A methionine on a helix of RPS9, a protein of the small ribosomal subunit, offers a binder a flexible, oily side chain to rest against. Around it lie other hydrophobic residues and several charged ones.

The target sequence is: MGGVIRRRKIATTPRNPWEKSRIIKELQLLGKYGLRNKKELWTILTISKKDKEQARKLLITTDKEEFMTEGRALLNKLFKLGLISGVDFNDEEDIMKCLKDVLNLELGDYLERRLQSCVARVGYGRNMNHARSLITQSQIVLDGRVVNKPGMMIRSENEGKIQINPNSALGKGKKGRFAKKSEKKEEEE

The starting design, a 65-residue minibinder, is: SILHRIARDNRIIIHQIKSGRVDIKESIKILKRNLRILRSIKRKTKEVKHLIMITMRNIILLENQ

Backbone model:
Amino acid sequence: MGGVIRRRKIATTPRNPWEKSRIIKELQLLGKYGLRNKKELWTILTISKKDKEQARKLLITTDKEEFMTEGRALLNKLFKLGLISGVDFNDEEDIMKCLKDVLNLELGDYLERRLQSCVARVGYGRNMNHARSLITQSQIVLDGRVVNKPGMMIRSENEGKIQINPNSALGKGKKGRFAKKSEKKEEEE
Amino acid sequence: SILHRIARDNRIIIHQIKSGRVDIKESIKILKRNLRILRSIKRKTKEVKHLIMITMRNIILLENQ
Repeated sequence: MGGVIRRRKIATTPRNPWEKSRIIKELQLLGKYGLRNKKELWTILTISKKDKEQARKLLITTDKEEFMTEGRALLNKLFKLGLISGVDFNDEEDIMKCLKDVLNLELGDYLERRLQSCVARVGYGRNMNHARSLITQSQIVLDGRVVNKPGMMIRSENEGKIQINPNSALGKGKKGRFAKKSEKKEEEE
Repeated sequence: SILHRIARDNRIIIHQIKSGRVDIKESIKILKRNLRILRSIKRKTKEVKHLIMITMRNIILLENQ
């Protein structure tokens, strides 16, 4: 399939000073997901656009082997990340339907798969900012290994394997100054 | 034949998509009409099945611009 680059590339369209709703949406996403800056947002946007561009390329291709092979590769990747549903990409129609789902993915769906988002969802962090701090302070392990990158994309199978680092201060039951005083009084009583 | 016309429509619309000069609304209208015709054919030959698949793929692409 020829690589048709659409004349209206969404990601490369220059910002218009009249695009208040885009600016507001970006600020809402930064706040909702606890992102440090727009660069972290644009990194995820780039990944999302690459996946959508691949899906569009596959929908145009006339090569059935390319469609099936590369379609399965893309869809398996996204399924393992928890972005699409579907476990069996055996025929052309199934792949076609799943490629439609890829085109409908939103930026927020990708942001939910960041380690920061998963840590907050599990409940270890009180909010996205606290979850980010726990990660950067090496207080989070994934399957026993310390993970310290808030932007790490988490596979759906690994979400349940996110735990507090047993060797960190938090994992050893270390608490804030006032919590220590309260706990000590209870033990003495 | 009707199948040749449907195949020609698909080729023209694919070309327009690749060049960025597609009329999205009109093309979807044509493709959906063609899909209804294809689905009404009782004998699903290999050609008819292929045309259904290509027509459906083009509709998906255009609807998700």

The binder's third helix meets that methionine, target Met96, through Met53, Met56, Arg57 and Ile60. Binder Leu61, Asn64 and Lys18 complete the starting interface. Both chains have an Ile60, so watch which one is meant.

All structures and binding outcomes here are computational estimates, and none has been measured. Each design is compared with the baseline, the best design up to that point.

## Design 1: R57K

Consider R57K. Does it raise, lower or preserve predicted binding?

Result: It lowers it. Binder Arg57 hydrogen-bonds to the backbone of target Leu59 and Thr61, lies against Leu59, Phe67 and Met96, and forms a salt bridge with Glu92. The lysine variant cannot be placed reliably on the target. Lysine keeps the charge but has fewer hydrogen-bond donors, which may matter in this starting sequence. The baseline stays.

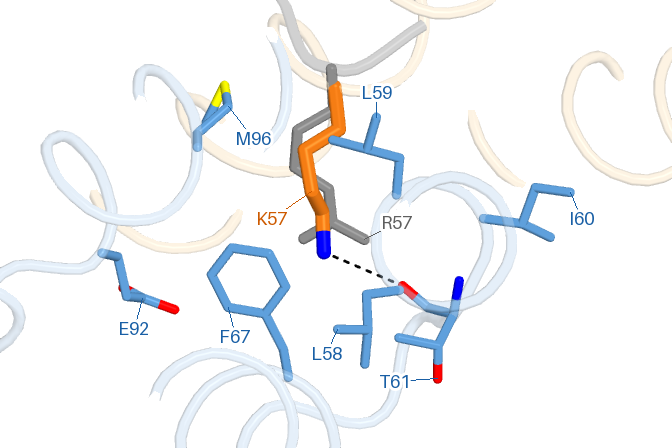
R57K near target Leu59, Thr61, Phe67, Glu92 and Met96, with the old side chain gray, the new one orange and target residues blue. Throughout, dashed lines are the polar contacts of just the one model drawn; only those that persist from model to model count as bonds in the text.

## Design 2: L61D

Is the L61D variant predicted to bind more tightly than the baseline?

Result: No; predicted binding is weaker. Binder Leu61, on the third helix, rests against target Arg56 and Ile60, and with aspartate no dependable complex emerges. Burying a short, charged side chain against an isoleucine is probably costly, even with an arginine nearby. Leucine is kept.

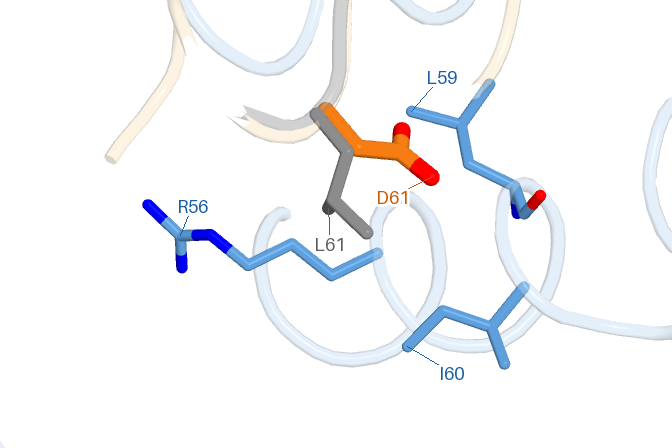
L61D overlaid on the earlier pose, beside target Arg56, Leu59 and Ile60.

## Design 3: N64R

Suppose N64R is introduced. What happens to binding?

Result: Predicted binding decreases. Binder Asn64, in the loop that ends the chain, touches target Leu103 and hydrogen-bonds through its own backbone to target Arg56. The variant's placement is uncertain. A long, positive side chain may sit poorly near target Arg56 and Lys100, and the swap is dropped.

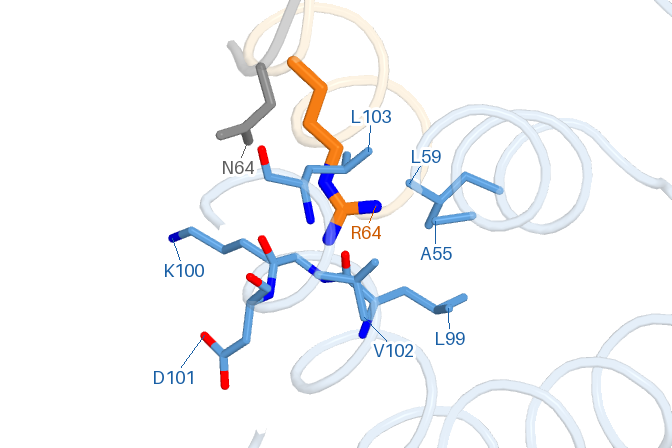
N64R overlaid on the earlier pose, near target Leu59, Lys100 and Leu103.

## Design 4: H50R+N64H

Does H50R+N64H outperform the baseline in predicted binding?

Result: Yes, it does. Binder position 50, on the third helix, has no steady contact as either histidine or arginine. Binder His64 keeps the backbone hydrogen bond to target Arg56 and the contact with Leu103, while adding packing against Lys100 and a hydrogen bond to Asn104.

Histidine's ring offers both a flat surface and polar nitrogens, which plausibly suits this mixed patch, although neither swap is tested alone. Both enter the baseline.

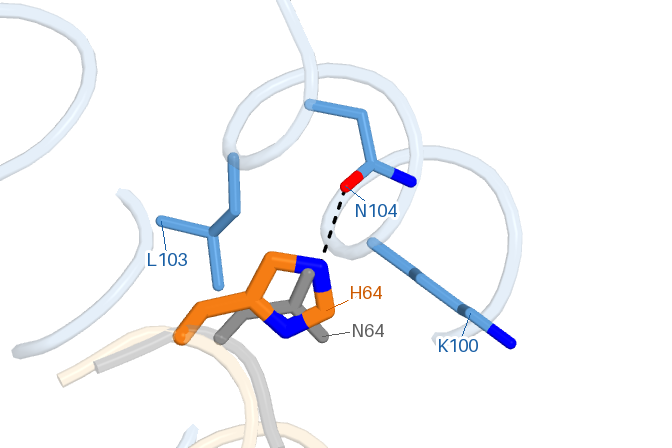
N64H beside target Lys100, Leu103 and Asn104.

## Design 5: R57L

Which word fits the predicted binding of R57L: stronger or weaker?

Result: Weaker, by a wide margin. No convincing bound arrangement is found. Leucine is hydrophobic, but it cannot reproduce binder Arg57's hydrogen bonds to the target backbone or its salt bridge with target Glu92. The position seems to need reach and a charged tip as well as oily bulk. The baseline holds.

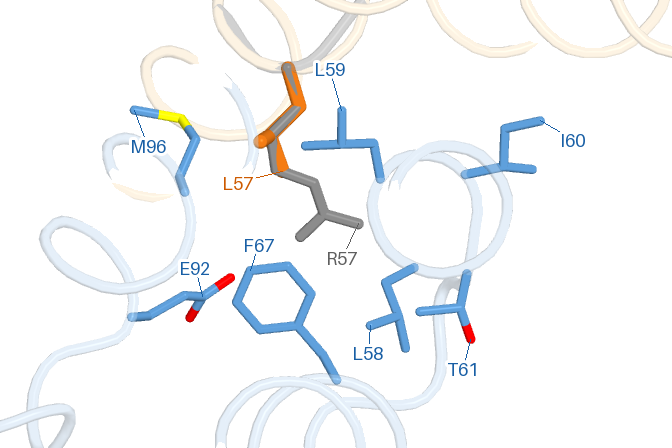
R57L overlaid on the earlier pose, among target Leu59, Thr61, Phe67, Glu92 and Met96.

## Design 6: R33K+I60L

Consider R33K+I60L. Does the pair raise, lower or preserve binding?

Result: It sharply lowers predicted binding. Binder Arg33, on the second helix, has no stable target contact, whereas binder Ile60 sits against target Met96 and Lys100. The variant has no trustworthy pose. Leucine's different branching may spoil that fit, but the two effects cannot be separated. Neither swap is kept.

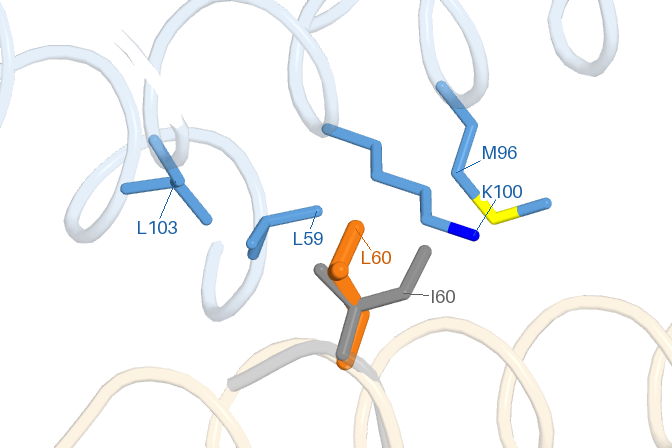
I60L near target Leu59, Met96, Lys100 and Leu103.

## Design 7: I60F

Is the I60F variant expected to bind more tightly than the baseline?

Result: No; modelled binding is far weaker. With phenylalanine replacing binder Ile60, the complex is no longer predicted with confidence. The space against target Met96 and Lys100 appears selective for shape, so being hydrophobic may not be enough. Isoleucine stays.

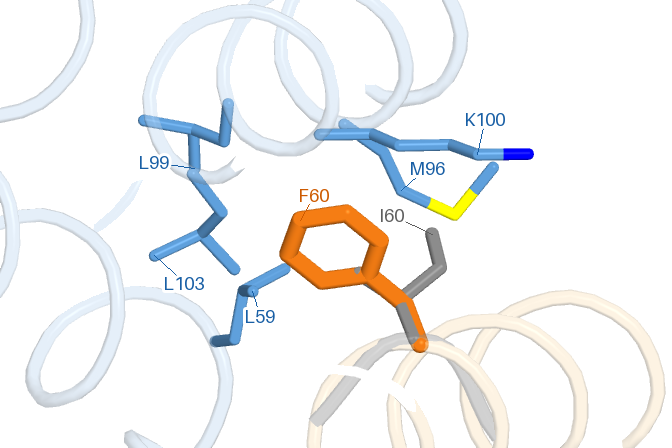
I60F overlaid on the earlier pose, near target Leu59, Met96, Leu99, Lys100 and Leu103.

## Design 8: R57K

Suppose R57K is introduced into the baseline that carries Arg50 and His64. What happens to binding?

Result: Predicted binding increases. Binder Lys57 gives up arginine's hydrogen bonds to the target backbone, but retains the contacts with target Leu59, Phe67 and Met96. It also keeps the salt bridge with Glu92 and now packs against that residue. Nearby, binder Ile60 gains contact with target Leu59.

The same swap hurts in Design 1, so its effect depends on the rest of the sequence. Perhaps H50R+N64H steadies the complex enough for a slimmer side chain to pay off in packing. Lys57 joins the baseline.

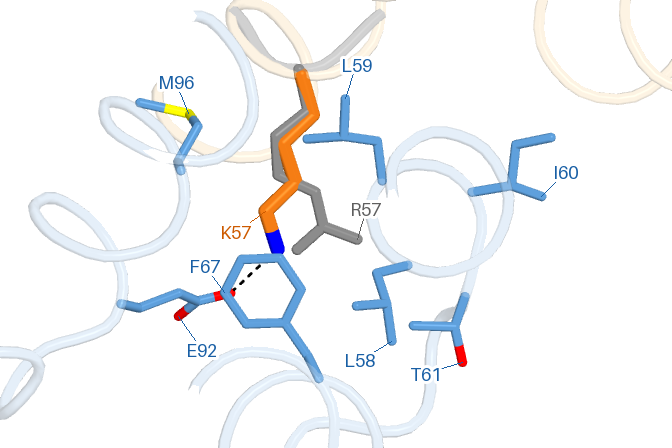
R57K among target Leu59, Thr61, Phe67, Glu92 and Met96.

## Design 9: I17P+I60V

Is it fair to say that I17P+I60V outperforms the baseline?

Result: No; it is predicted to underperform badly. Binder Ile17, on the first helix, only grazes target Ile60, while binder Ile60 contacts target Leu59, Met96 and Lys100. The variant finds no reliable position. Proline may disrupt the helix and the smaller valine may leave a gap; either or both could be responsible. Both are discarded.

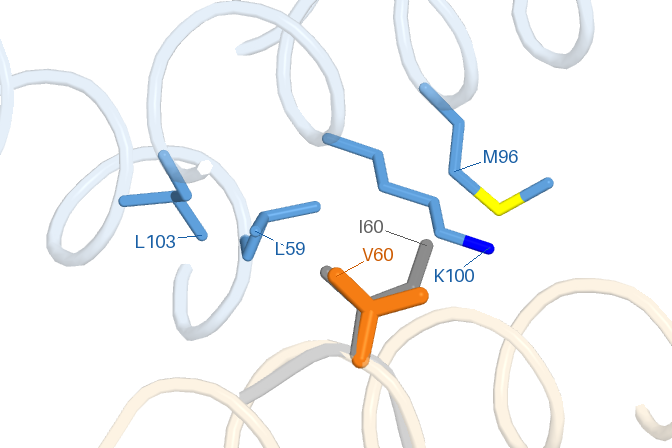
I60V overlaid on the earlier pose, near target Leu59, Met96, Lys100 and Leu103.

## Design 10: K18M+K57L

Pick the word for the predicted binding of K18M+K57L: stronger or weaker?

Result: Much weaker. In the baseline, binder Lys18 on the first helix leans on target Ile60, and binder Lys57 pairs with target Glu92. Replacing both positive side chains leaves the binding mode unresolved. The loss echoes leucine at 57 in Design 5, so it says little about methionine at 18. The baseline is unchanged.

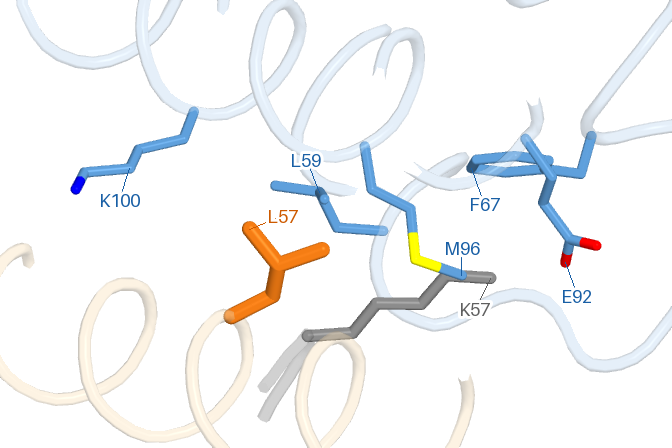
K57L near target Leu59, Phe67, Glu92, Met96 and Lys100.

## Design 11: L61I

Consider L61I. Does it raise, lower or preserve computed binding?

Result: It lowers it. Binder Leu61 by now touches target Arg56, Leu59 and Ile60. Isoleucine keeps the last two but loses Arg56, and binder Ile60 loses its contact with target Leu59. Branching closer to the backbone probably puts the same bulk in a less useful place. The swap is not kept.

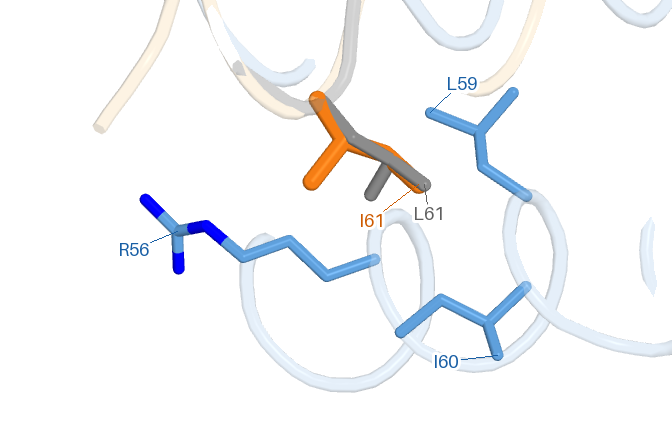
L61I beside target Arg56, Leu59 and Ile60.

## Design 12: K57L+I60A

Does the K57L+I60A variant bind more tightly than the baseline in the prediction?

Result: No; it is predicted to be far weaker. Binder Lys57 and Ile60 both cover target Leu59 and Met96, and no credible complex appears without them. Leucine cannot pair with target Glu92, and alanine offers little packing surface, though each swap's share of the loss is unknown. Neither is carried forward.

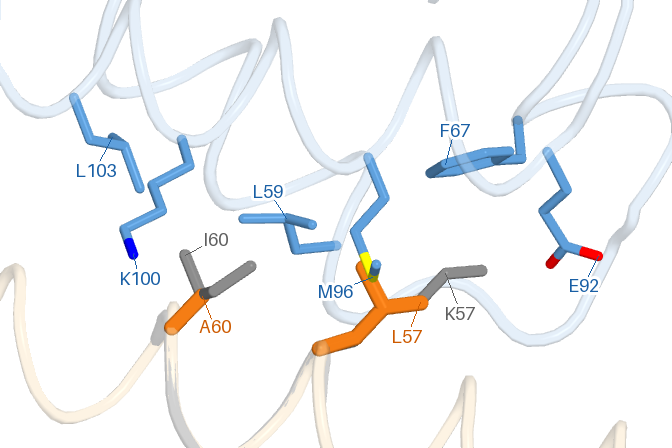
K57L+I60A overlaid on the earlier pose, near target Leu59, Phe67, Glu92, Met96 and Lys100.

## Design 13: L61F+H64Q

Suppose L61F+H64Q is introduced. What happens to binding?

Result: Predicted binding falls steeply. The swaps alter binder Leu61, which lies on target Arg56, Leu59 and Ile60, and binder His64, which reaches target Arg56, Lys100, Leu103 and Asn104. The new pose is too uncertain to read. Added bulk at 61, loss of the ring at 64 or their combination could explain it. The baseline stands.

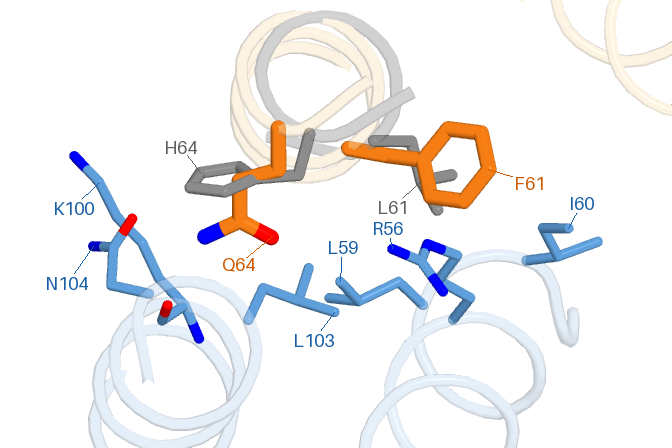
L61F+H64Q overlaid on the earlier pose, with target Arg56, Leu59, Ile60, Lys100, Leu103 and Asn104.

## Design 14: L61F

Does L61F alone outperform the baseline in predicted binding?

Result: Yes, it outperforms it. Binder Phe61 meets target Arg56, Leu59 and Ile60, just as leucine does, and binder Ile17 now settles against target Ile60. The broad aromatic ring probably covers this patch more fully. The loss in Design 13 therefore points to H64Q, by itself or in combination with phenylalanine. Phe61 enters the baseline.

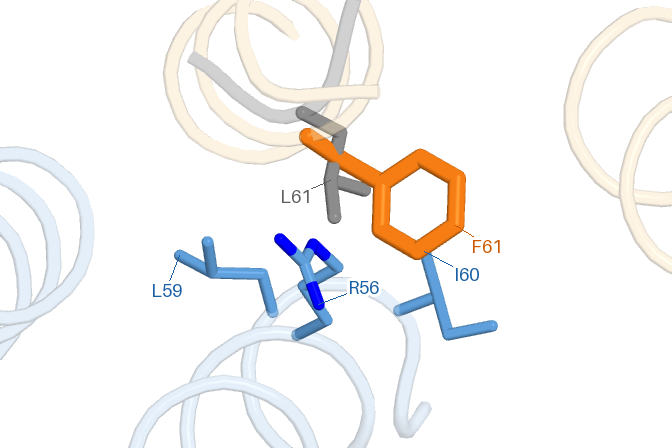
L61F beside target Arg56, Leu59 and Ile60.

## Design 15: K57A

Which describes the predicted binding of K57A: stronger or weaker?

Result: Far weaker. The variant has no well-defined place on the target. Alanine's single methyl group is presumably too short to replace binder Lys57 against target Leu59, Phe67 and Met96, and it offers Glu92 no opposite charge. The swap is dropped.

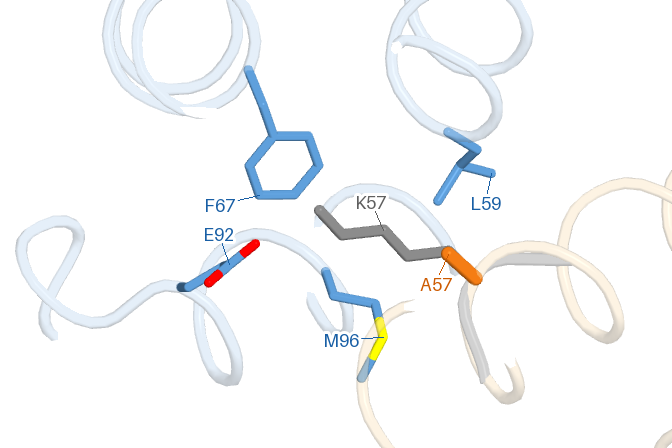
K57A overlaid on the earlier pose, near target Leu59, Phe67, Glu92 and Met96.

## Design 16: K57R+N58L

Consider K57R+N58L. Does the pair raise, lower or preserve predicted binding?

Result: It raises it. Binder Arg57 keeps the packing against target Leu59, Phe67 and Met96 and hydrogen-bonds to the backbone of Thr61, but the salt bridge with Glu92 is gone. Next along the helix, binder Asn58 only brushes target Leu59 and Ile60, whereas Leu58 rests against target Ile60. Binder Arg50 also gains a hydrogen bond to the backbone of target Thr62.

An oily side chain plausibly suits that isoleucine better than a polar amide, but neither swap can take the credit alone. Both join the baseline.

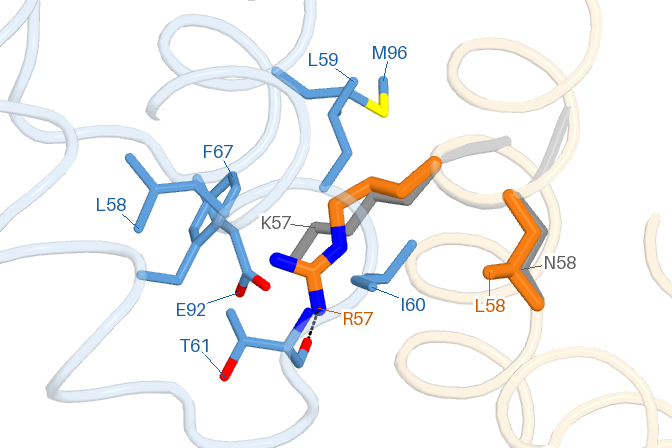
K57R+N58L among target Leu59, Ile60, Thr61, Phe67, Glu92 and Met96.

## Design 17: E26R

Is the E26R variant predicted to bind more tightly than the baseline?

Result: No, predicted binding is essentially unchanged. Binder position 26, on the second helix, makes no consistent target contact as glutamate or as arginine, which probably explains why reversing its charge matters so little. The baseline keeps glutamate.

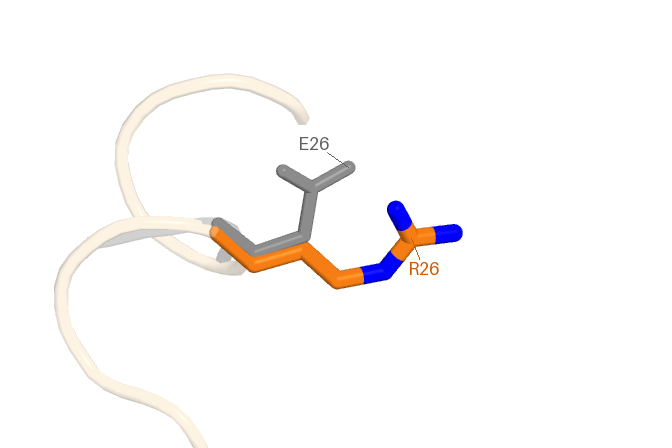
E26R, with no target residue close enough to be drawn.

## What this target wants

The best design overall is Design 16: SILHRIARDNRIIIHQIKSGRVDIKESIKILKRNLRILRSIKRKTKEVKRLIMITMRLIIFLEHQ

It carries H50R+N58L+L61F+N64H, with position 57 back at its original arginine. Its predicted binding is far better than that of the start, and its interface is modelled with confidence.

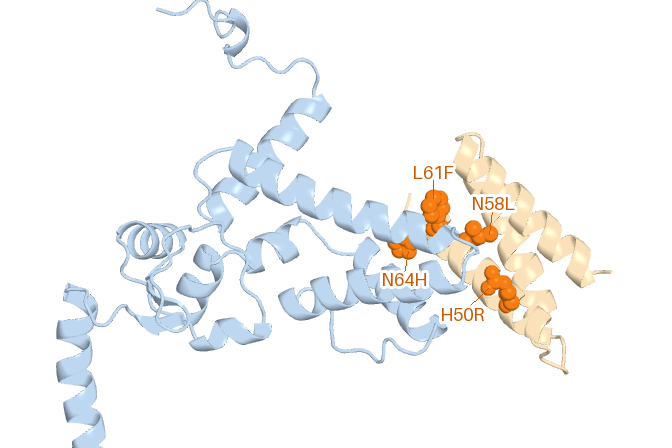
The whole final complex, with the target pale blue, the binder pale orange and side chains that differ from the start as orange spheres.

The predictions favor a binder helix laid across target Leu59, Ile60 and Met96. At binder position 57 they favor a long, positive side chain whose stem can lie against target Leu59, Phe67 and Met96. Whether arginine or lysine does better depends on the surrounding sequence, and the best design manages without a salt bridge from this position. At binder 60 they favor isoleucine: every design that replaces it fares far worse, although only phenylalanine is tested alone. Binder Met53 and Met56 also cover target Met96, but are never varied.

Around target Ile60, the favored arrangement is an aromatic Phe61 on the binder, joined by Ile17, Lys18 and Leu58. At the edges, binder His64 supplies packing and hydrogen bonds, and Arg50 reaches the target backbone. The support for Arg50, Leu58 and His64 comes only from paired swaps.

The predictions argue against leucine or alanine at binder 57, phenylalanine at 60, aspartate or isoleucine at 61, and arginine at 64, as well as glutamine at 64 alongside Phe61.